Reading an antibody interface with an AlpA family protein

An arginine on one of the target's helices lies where the heavy and light chains of a designed antibody meet. The target is an AlpA family phage regulatory protein from Yersiniaceae, and the binder is an Fv, the antibody's paired variable domains.

Target sequence: MRHENTTHGSLPAAGFVRQKALMPCLPFSPATLWRRVSAGTFPKPVKISTRITAWKVDEIWEWIESQQHH

Starting design: VH: EVQLVQSGAEVKKPGSSVKVSCKASGYISGYSLLSWVRQAPGQGLEWMGVIDLNEGFTNYAQKFQGRVTITADESTSTAYMELSSLRSEDTAVYYCARFILHDLILSIYWGQGTLVTVSS VL: NFMLTQPHSVSESPGKTVTISCTRSSGNIKRYLVQWYQQRPGSAPTTVIYENDKRPSGVPDRFSGSIDSSSNSASLTISGLKTEDEADYYCQSATAPNVTVVFGGGTKLTVL

The predicted pose of the binder on its target:
Amino acid sequence: MRHENTTHGSLPAAGFVRQKALMPCLPFSPATLWRRVSAGTFPKPVKISTRITAWKVDEIWEWIESQQHH
Amino acid sequence: EVQLVQSGAEVKKPGSSVKVSCKASGYISGYSLLSWVRQAPGQGLEWMGVIDLNEGFTNYAQKFQGRVTITADESTSTAYMELSSLRSEDTAVYYCARFILHDLILSIYWGQGTLVTVSS
Amino acid sequence: NFMLTQPHSVSESPGKTVTISCTRSSGNIKRYLVQWYQQRPGSAPTTVIYENDKRPSGVPDRFSGSIDSSSNSASLTISGLKTEDEADYYCQSATAPNVTVVFGGGTKLTVL
């Protein structure tokens, strides 16, 4: 497996992650990402600036942990 | 401002099908999900299914799987819900609800409702 | 595959405060955004709270929403109750992996 030597892919422990770096850490497509954001079932990103949209990594970690209890 | 306008009330016989429309007006930009929700007389809101208006993905509540079909026509800004094999228990007001995510702001709009009466 | 449980009815006098609960049966309520809808008799629902605690434009600030992770519940609080607040109130949430939406059973608010 491509990520065998990483914990949860390359997701940082803290800070922010942009979509390009986030997608390898998730088991679904960009289309599914935005569908889930729109439905309120995946964390919504924040605008850092007019050109930069990013996710708070602690919210992504909380989401990942919630999926592991099933 | 976005408005959702639904088709008019319908009276149907058991065993038939009904197709309710939901037309959006106003400027719409961003990611859209549209759900169909029904409400039987004196009852609560019951989710039937959703369509992703950007990609056509659909998901239906288990109760309606096999009887409901949700579609959309981009050229007319109209979504449709078709419910087949109607029974008297399907008498309800049918609502469309549209979730629009634009520039990270979520807006939620409801249609006015469509009464479907199923009687012999 | 989860339920949202609301009280069937609540009542309170004008000017007072009421809180309507919405308890999620499984999965952490903090993970999935909660909406609240108001429905007056004969009318379509309207949104009074979205994304747990946010108000749409035009909704008075006496409407507020909150999440309590310890009880796995959401709450809609209406302060300064007015007779016009008499309506049915529904909470709504969703789950993954496919978008599946669930409504609470609804709460009839009577303002006496």

That arginine is Arg35. Target residues carry no prefix, while H: and L: mark the binder's heavy and light chains, each numbered sequentially rather than by an antibody scheme. All structures and outcomes here come from computation, not experiment. Each design is built on the best design so far and compared with it, and only improvements are carried forward.

1. Q: Is the H:E55M + H:F57D variant predicted to gain or lose affinity? A: It loses affinity. In the starting CDR-H2 loop, H:Glu55 rests against Ala31 and H:Phe57 against Arg35. The variant has no reliable modelled pose, so its contacts are unknown. Removing the ring beside Arg35 may hurt, but the two substitutions cannot be judged separately.

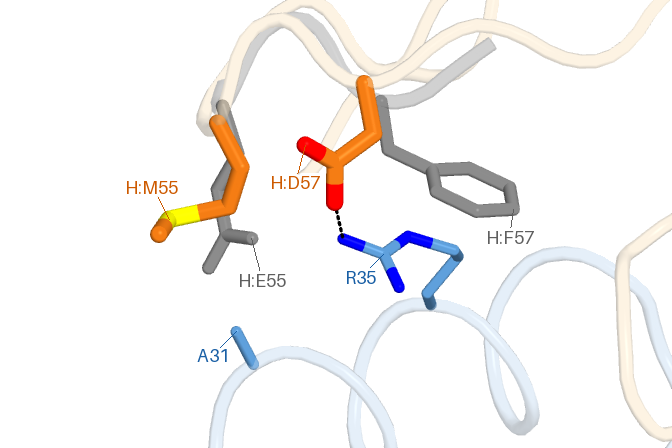
H:E55M + H:F57D beside Ala31 and Arg35, with old side chains gray, new ones orange and target residues blue. These views use one predicted model apiece and draw its polar contacts as dashes; a bond that most other predictions lack is treated as absent in the text.

2. Q: Is H:D103Y expected to bind more tightly than the best design so far? A: No, less tightly. H:Asp103 in CDR-H3 forms a salt bridge with Lys47. Tyrosine removes the charge and adds a large ring, and the resulting complex is too uncertain to show which change matters.

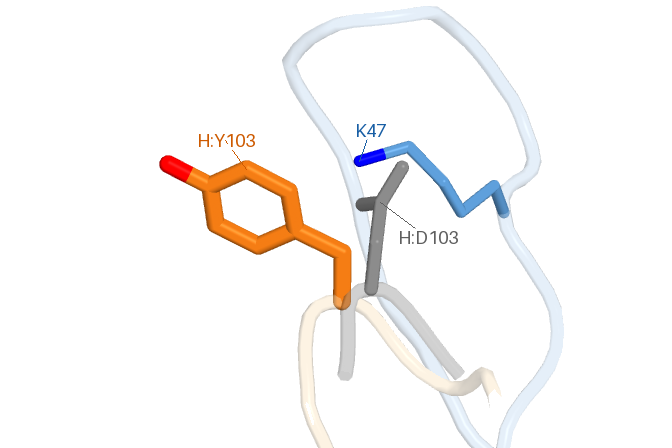
H:D103Y next to the target's Lys47.

3. Q: Would H:L104D + L:Y32T be a stronger or a weaker candidate for binding? A: Weaker, the prediction suggests. H:Leu104 in CDR-H3 nestles among Trp34, Pro45, Val46 and Lys47, with a backbone hydrogen bond to Lys44, while L:Tyr32 in CDR-L1 leans on Thr41. The variant cannot be placed with confidence. Burying a charge in the leucine's greasy surroundings is probably costly, though losing the tyrosine ring could contribute.

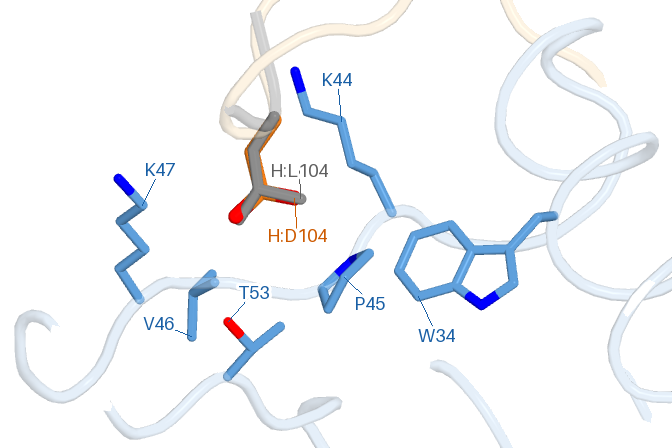
H:L104D laid onto the earlier design's pose, with Trp34, Lys44, Pro45, Val46, Lys47 and Thr53.

4. Q: Good or bad for predicted binding: L:Y32R + L:V99W? A: Bad. The ring against Thr41 becomes a flexible, positive side chain, and L:Val99, which touches Arg35 and Ala39 from CDR-L3, becomes much larger. No dependable pose emerges. Either the added charge or the added bulk could be responsible.

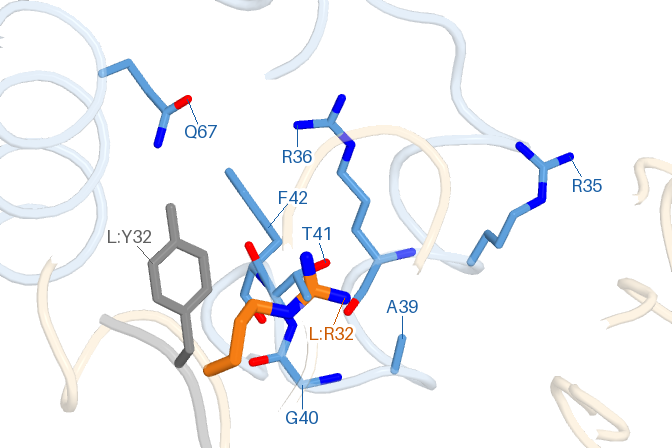
L:Y32R laid onto the earlier design's pose, near Arg35, Arg36, Ala39 and Thr41.

5. Q: Does L:R31K gain or lose computed affinity? A: It loses affinity. L:Arg31 in CDR-L1 lies against Trp63 and Ser66 and hydrogen-bonds to the serine. Lysine keeps the charge but lacks arginine's flat guanidinium group. Shape may therefore count for more than charge here, although the variant's own contacts are unresolved.

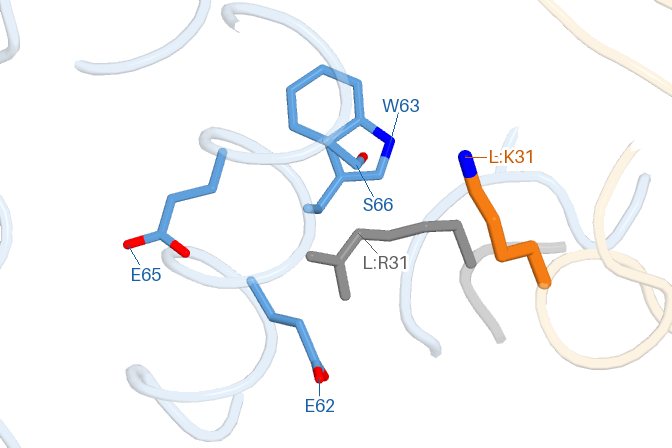
L:R31K with Glu62, Trp63, Glu65 and Ser66.

6. Q: Is L:A94Y + L:A96E predicted to bind more tightly than the best design so far? A: No, less tightly. These CDR-L3 alanines only graze the target, L:Ala94 at Ala39 and Thr41, and L:Ala96 at Arg36 and Thr41. Light contact need not mean spare room, so the larger side chains may crowd the loop. Without a trustworthy pose, that remains a guess.

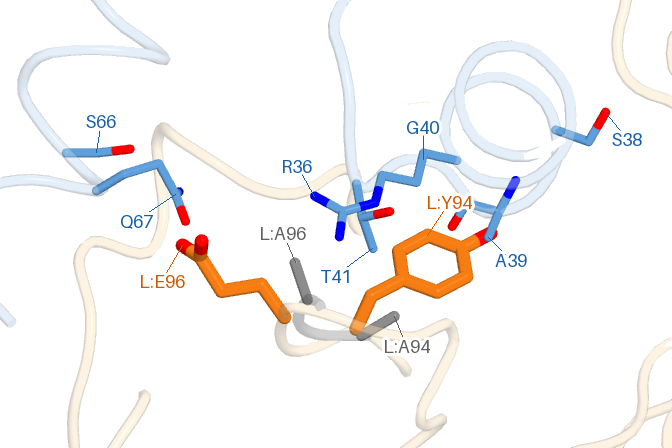
L:A94Y + L:A96E laid onto the earlier design's pose, near Arg36, Ala39 and Thr41.

7. Q: Would H:L104Y make a stronger or a weaker binder? A: Weaker, by the prediction. The leucine between Trp34 and the stretch from Pro45 to Lys47 is replaced alone this time, and the binder's placement becomes uncertain. A plausible reading is that this patch suits a compact, branched hydrocarbon better than a long ring with a polar tip.

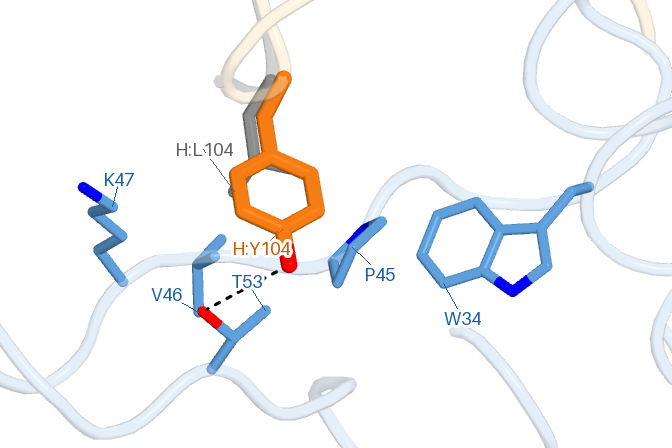
H:L104Y among Trp34, Pro45, Val46, Lys47 and Thr53.

8. Q: Good or bad for modelled binding: L:E51K + L:T95I? A: Bad. L:Glu51 in CDR-L2 forms a salt bridge with Lys44, whereas L:Thr95 in CDR-L3 just brushes Thr41. Reversing the charge would set lysine against lysine. That repulsion is the likelier culprit, but the variant has no reliable pose and neither substitution is tested alone.

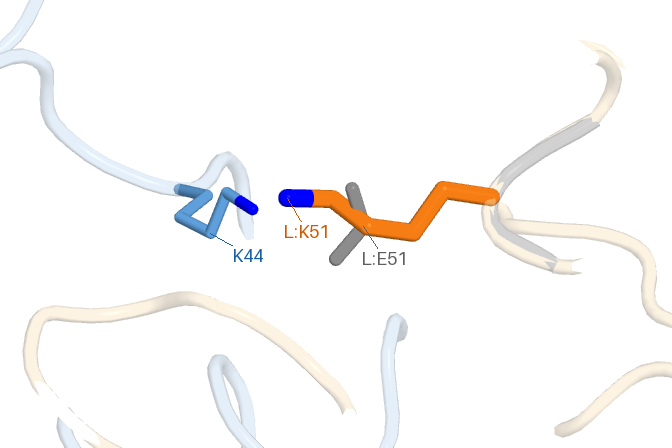
L:E51K laid onto the earlier design's pose, beside Lys44.

9. Q: Is H:E55D + H:F57Y predicted to gain or lose affinity? A: It gains affinity. Where H:Glu55 touches Ala31, the shorter H:Asp55 forms a salt bridge with Arg35, which also pairs with H:Asp52. H:Tyr57 keeps a ring against the same arginine. Elsewhere, H:Leu101 leaves Val37, and L:Arg31 loses its Trp63 contact and its hydrogen bond to Ser66. The new charge pair may outweigh those losses, though the credit cannot be divided between the substitutions. Both are carried forward.

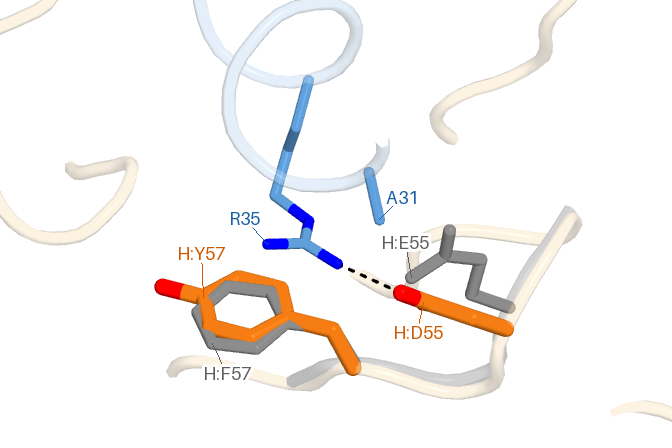
H:E55D + H:F57Y beside Ala31 and Arg35.

10. Q: Is L:L33K expected to bind more tightly than the best design so far? A: Yes, more tightly. At this CDR-L1 position, leucine and lysine both lie against Gly40 and make a backbone-to-backbone hydrogen bond with it. The contacts are unchanged and do not explain the gain. L:Lys33 is kept.

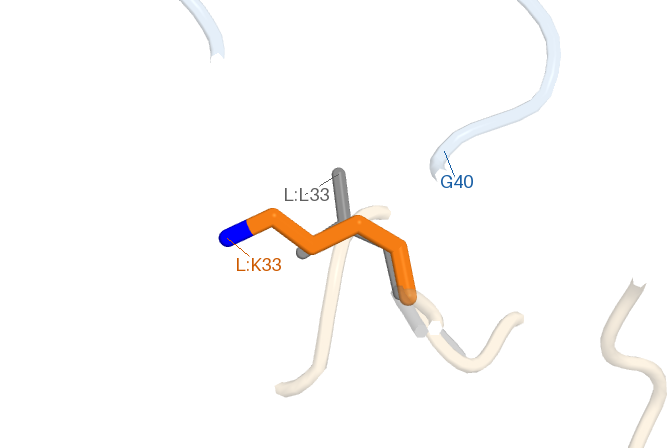
L:L33K next to the target's Gly40.

11. Q: Would H:L33A be a stronger or a weaker candidate? A: Weaker, as modelled. H:Leu33 in CDR-H1 covers Ser38 and Ala39, while alanine makes no lasting contact with the target. H:Tyr31 also loses a hydrogen bond to the backbone of Ala31, although L:Pro97 gains a backbone hydrogen bond to Arg36. Alanine is probably too short to fill the space against this helix.

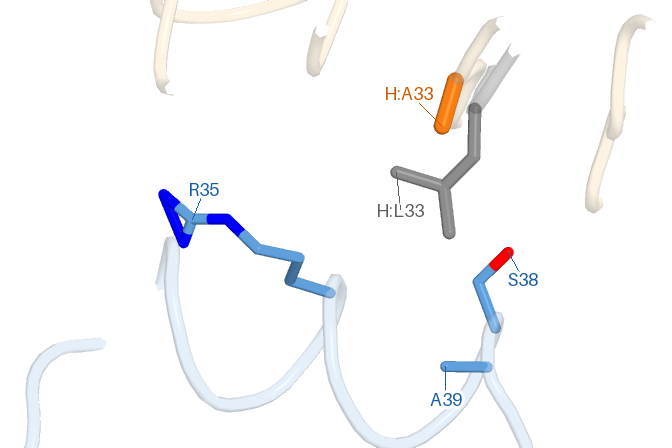
H:L33A with Arg35, Ser38 and Ala39.

12. Q: Good or bad for predicted binding: L:R31F? A: Good. In the best design so far, L:Arg31 touches Glu62 and Ser66. Phenylalanine keeps both contacts and adds Trp63, while neighbouring L:Lys30 gains a salt bridge with Glu62. Taken with the poorer result for lysine, this suggests that the position rewards a flat packing surface more than a positive charge. L:Phe31 is carried forward.

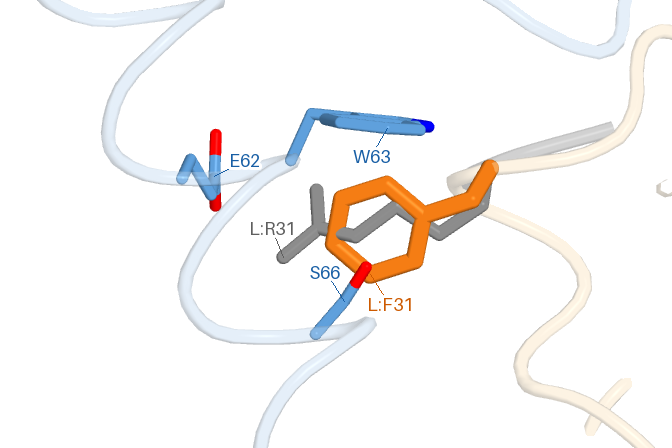
L:R31F with Glu62, Trp63 and Ser66.

13. Q: Does H:L101Y gain or lose computed affinity? A: It loses affinity. H:Leu101 in CDR-H3 sits against Trp34, but tyrosine meets Val37 and Lys44 instead. H:Leu104 loses its contact with Trp34 too. The new contacts apparently fail to make up for uncovering the tryptophan's broad hydrophobic ring.

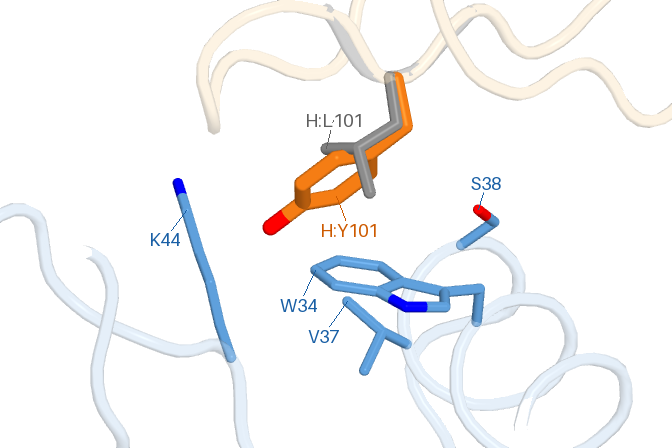
H:L101Y among Trp34, Val37, Ser38 and Lys44.

14. Q: Is L:K33P predicted to bind more tightly than the best design so far? A: No, less tightly. Proline still touches Gly40, but the hydrogen bond between the backbones disappears. Proline has no amide hydrogen to donate and restricts the loop's shape. Losing that bond, which leucine and lysine both maintain, is the likely cost.

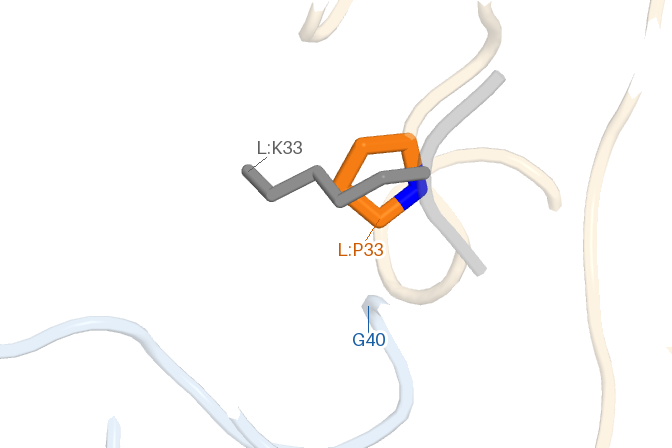
L:K33P next to the target's Gly40.

15. Q: Would H:D103N be a stronger or a weaker candidate? A: Neither; it is predicted to be about equivalent. H:Asp103 lies against Lys47 and forms a salt bridge with it, while the similarly sized, neutral asparagine hardly reaches it. The bridge thus seems dispensable, and tyrosine's earlier penalty may owe more to bulk than to lost charge. The aspartate stays.

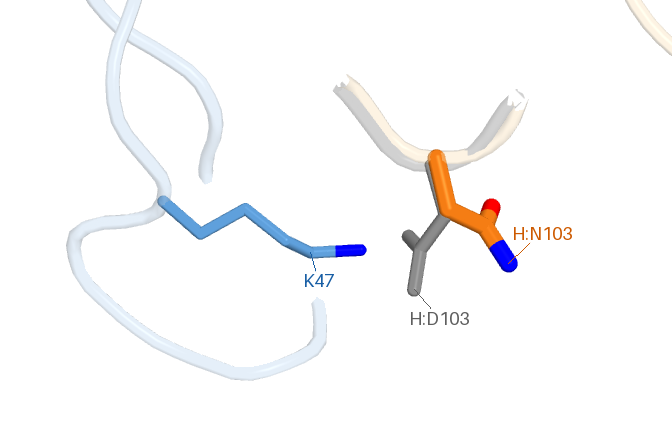
H:D103N next to the target's Lys47.

16. Q: Good or bad for modelled binding: L:K30R? A: Neither good nor bad. Lysine and arginine each form a salt bridge from CDR-L1 to Glu62. Either long, positive side chain appears to serve, in contrast to the swap between the same two amino acids next door. L:Lys30 remains.

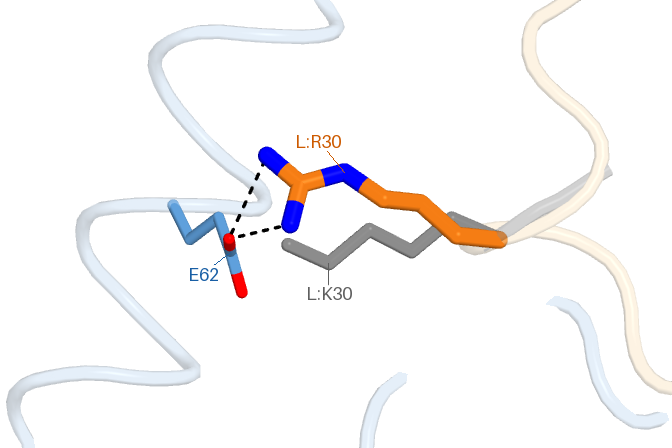
L:K30R next to the target's Glu62.

17. Q: Is L:V99W on its own predicted to gain or lose affinity? A: It loses affinity. Valine contacts both Arg35 and Ala39, whereas tryptophan, for all its size, retains only Ala39. The large ring probably fits this corner poorly. It may also have contributed to the result in design 4, though that does not clear L:Y32R.

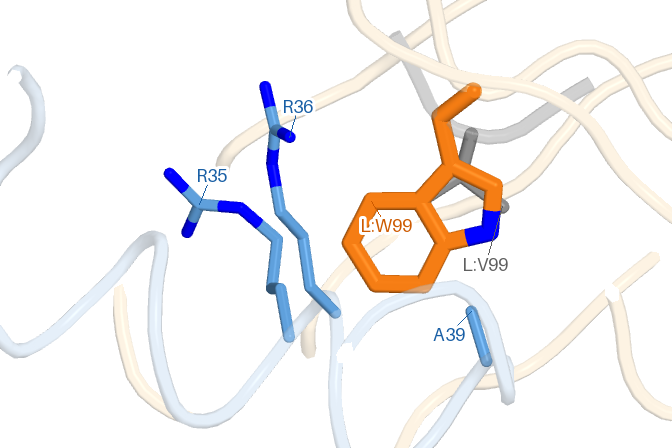
L:V99W with Arg35, Arg36 and Ala39.

18. Q: Is H:L104W + L:A96H expected to bind more tightly than the best design so far? A: No, less tightly. H:Trp104 keeps most of the leucine's contacts and adds a hydrogen bond to Thr53, but loses Val46. Where alanine only skims the target, L:His96 presses on Arg36 and hydrogen-bonds to Gln67. H:Leu101 also regains Val37. These extra contacts do not explain the decline; a poorer fit near Val46 might, but either substitution could be at fault.

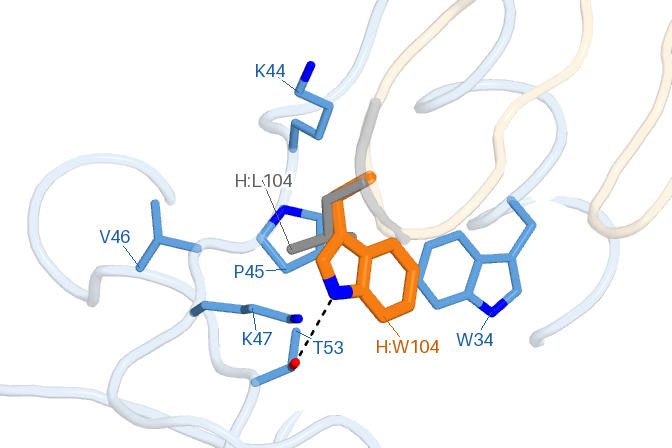
H:L104W among Trp34, Lys44, Pro45, Val46, Lys47 and Thr53.

The best design overall is design 12, carrying H:E55D + H:F57Y + L:R31F + L:L33K. It is predicted to bind far better than the start, and its interface is modelled with confidence.

Final design: VH: EVQLVQSGAEVKKPGSSVKVSCKASGYISGYSLLSWVRQAPGQGLEWMGVIDLNDGYTNYAQKFQGRVTITADESTSTAYMELSSLRSEDTAVYYCARFILHDLILSIYWGQGTLVTVSS VL: NFMLTQPHSVSESPGKTVTISCTRSSGNIKFYKVQWYQQRPGSAPTTVIYENDKRPSGVPDRFSGSIDSSSNSASLTISGLKTEDEADYYCQSATAPNVTVVFGGGTKLTVL

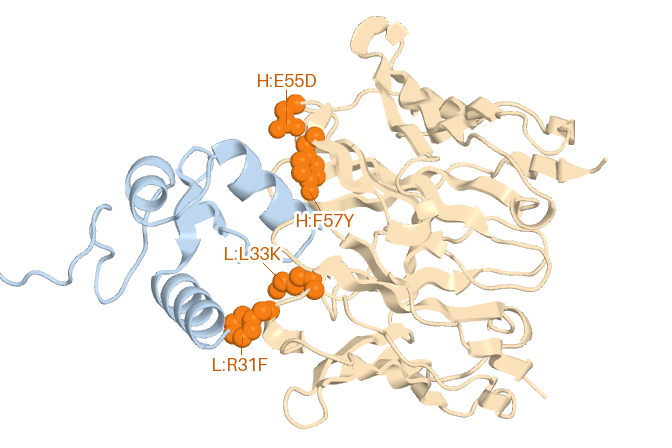
The whole final complex, with the target pale blue, the binder pale orange and side chains that differ from the start as orange spheres.

So what does this target want from a binder? Around Arg35, the predictions favor short acids and aromatic rings: H:Asp52 and H:Asp55 supply salt bridges, while H:Tyr31 and H:Tyr57 provide packing. Nearby they favor moderately sized aliphatic side chains, with H:Leu33 and L:Val99 against Arg35 and Ala39, H:Leu101 on Trp34, and H:Leu104 between Trp34 and the stretch from Pro45 to Lys47.

Elsewhere on the light chain, they favor an aromatic ring against Trp63, as in L:Phe31, beside a lysine or arginine that reaches Glu62. L:Lys33 does better than leucine while preserving the backbone hydrogen bond to Gly40. L:Tyr32 on Thr41 and L:Glu51 opposite Lys44 look worth keeping, although the evidence comes only from paired substitutions. Facing Lys47, H:Asp103 and asparagine serve about equally.

The predictions argue against replacing H:Leu101, H:Asp103, H:Leu104 or L:Val99 with a large ring, trimming H:Leu33 to alanine, or putting proline where the binder's backbone meets Gly40.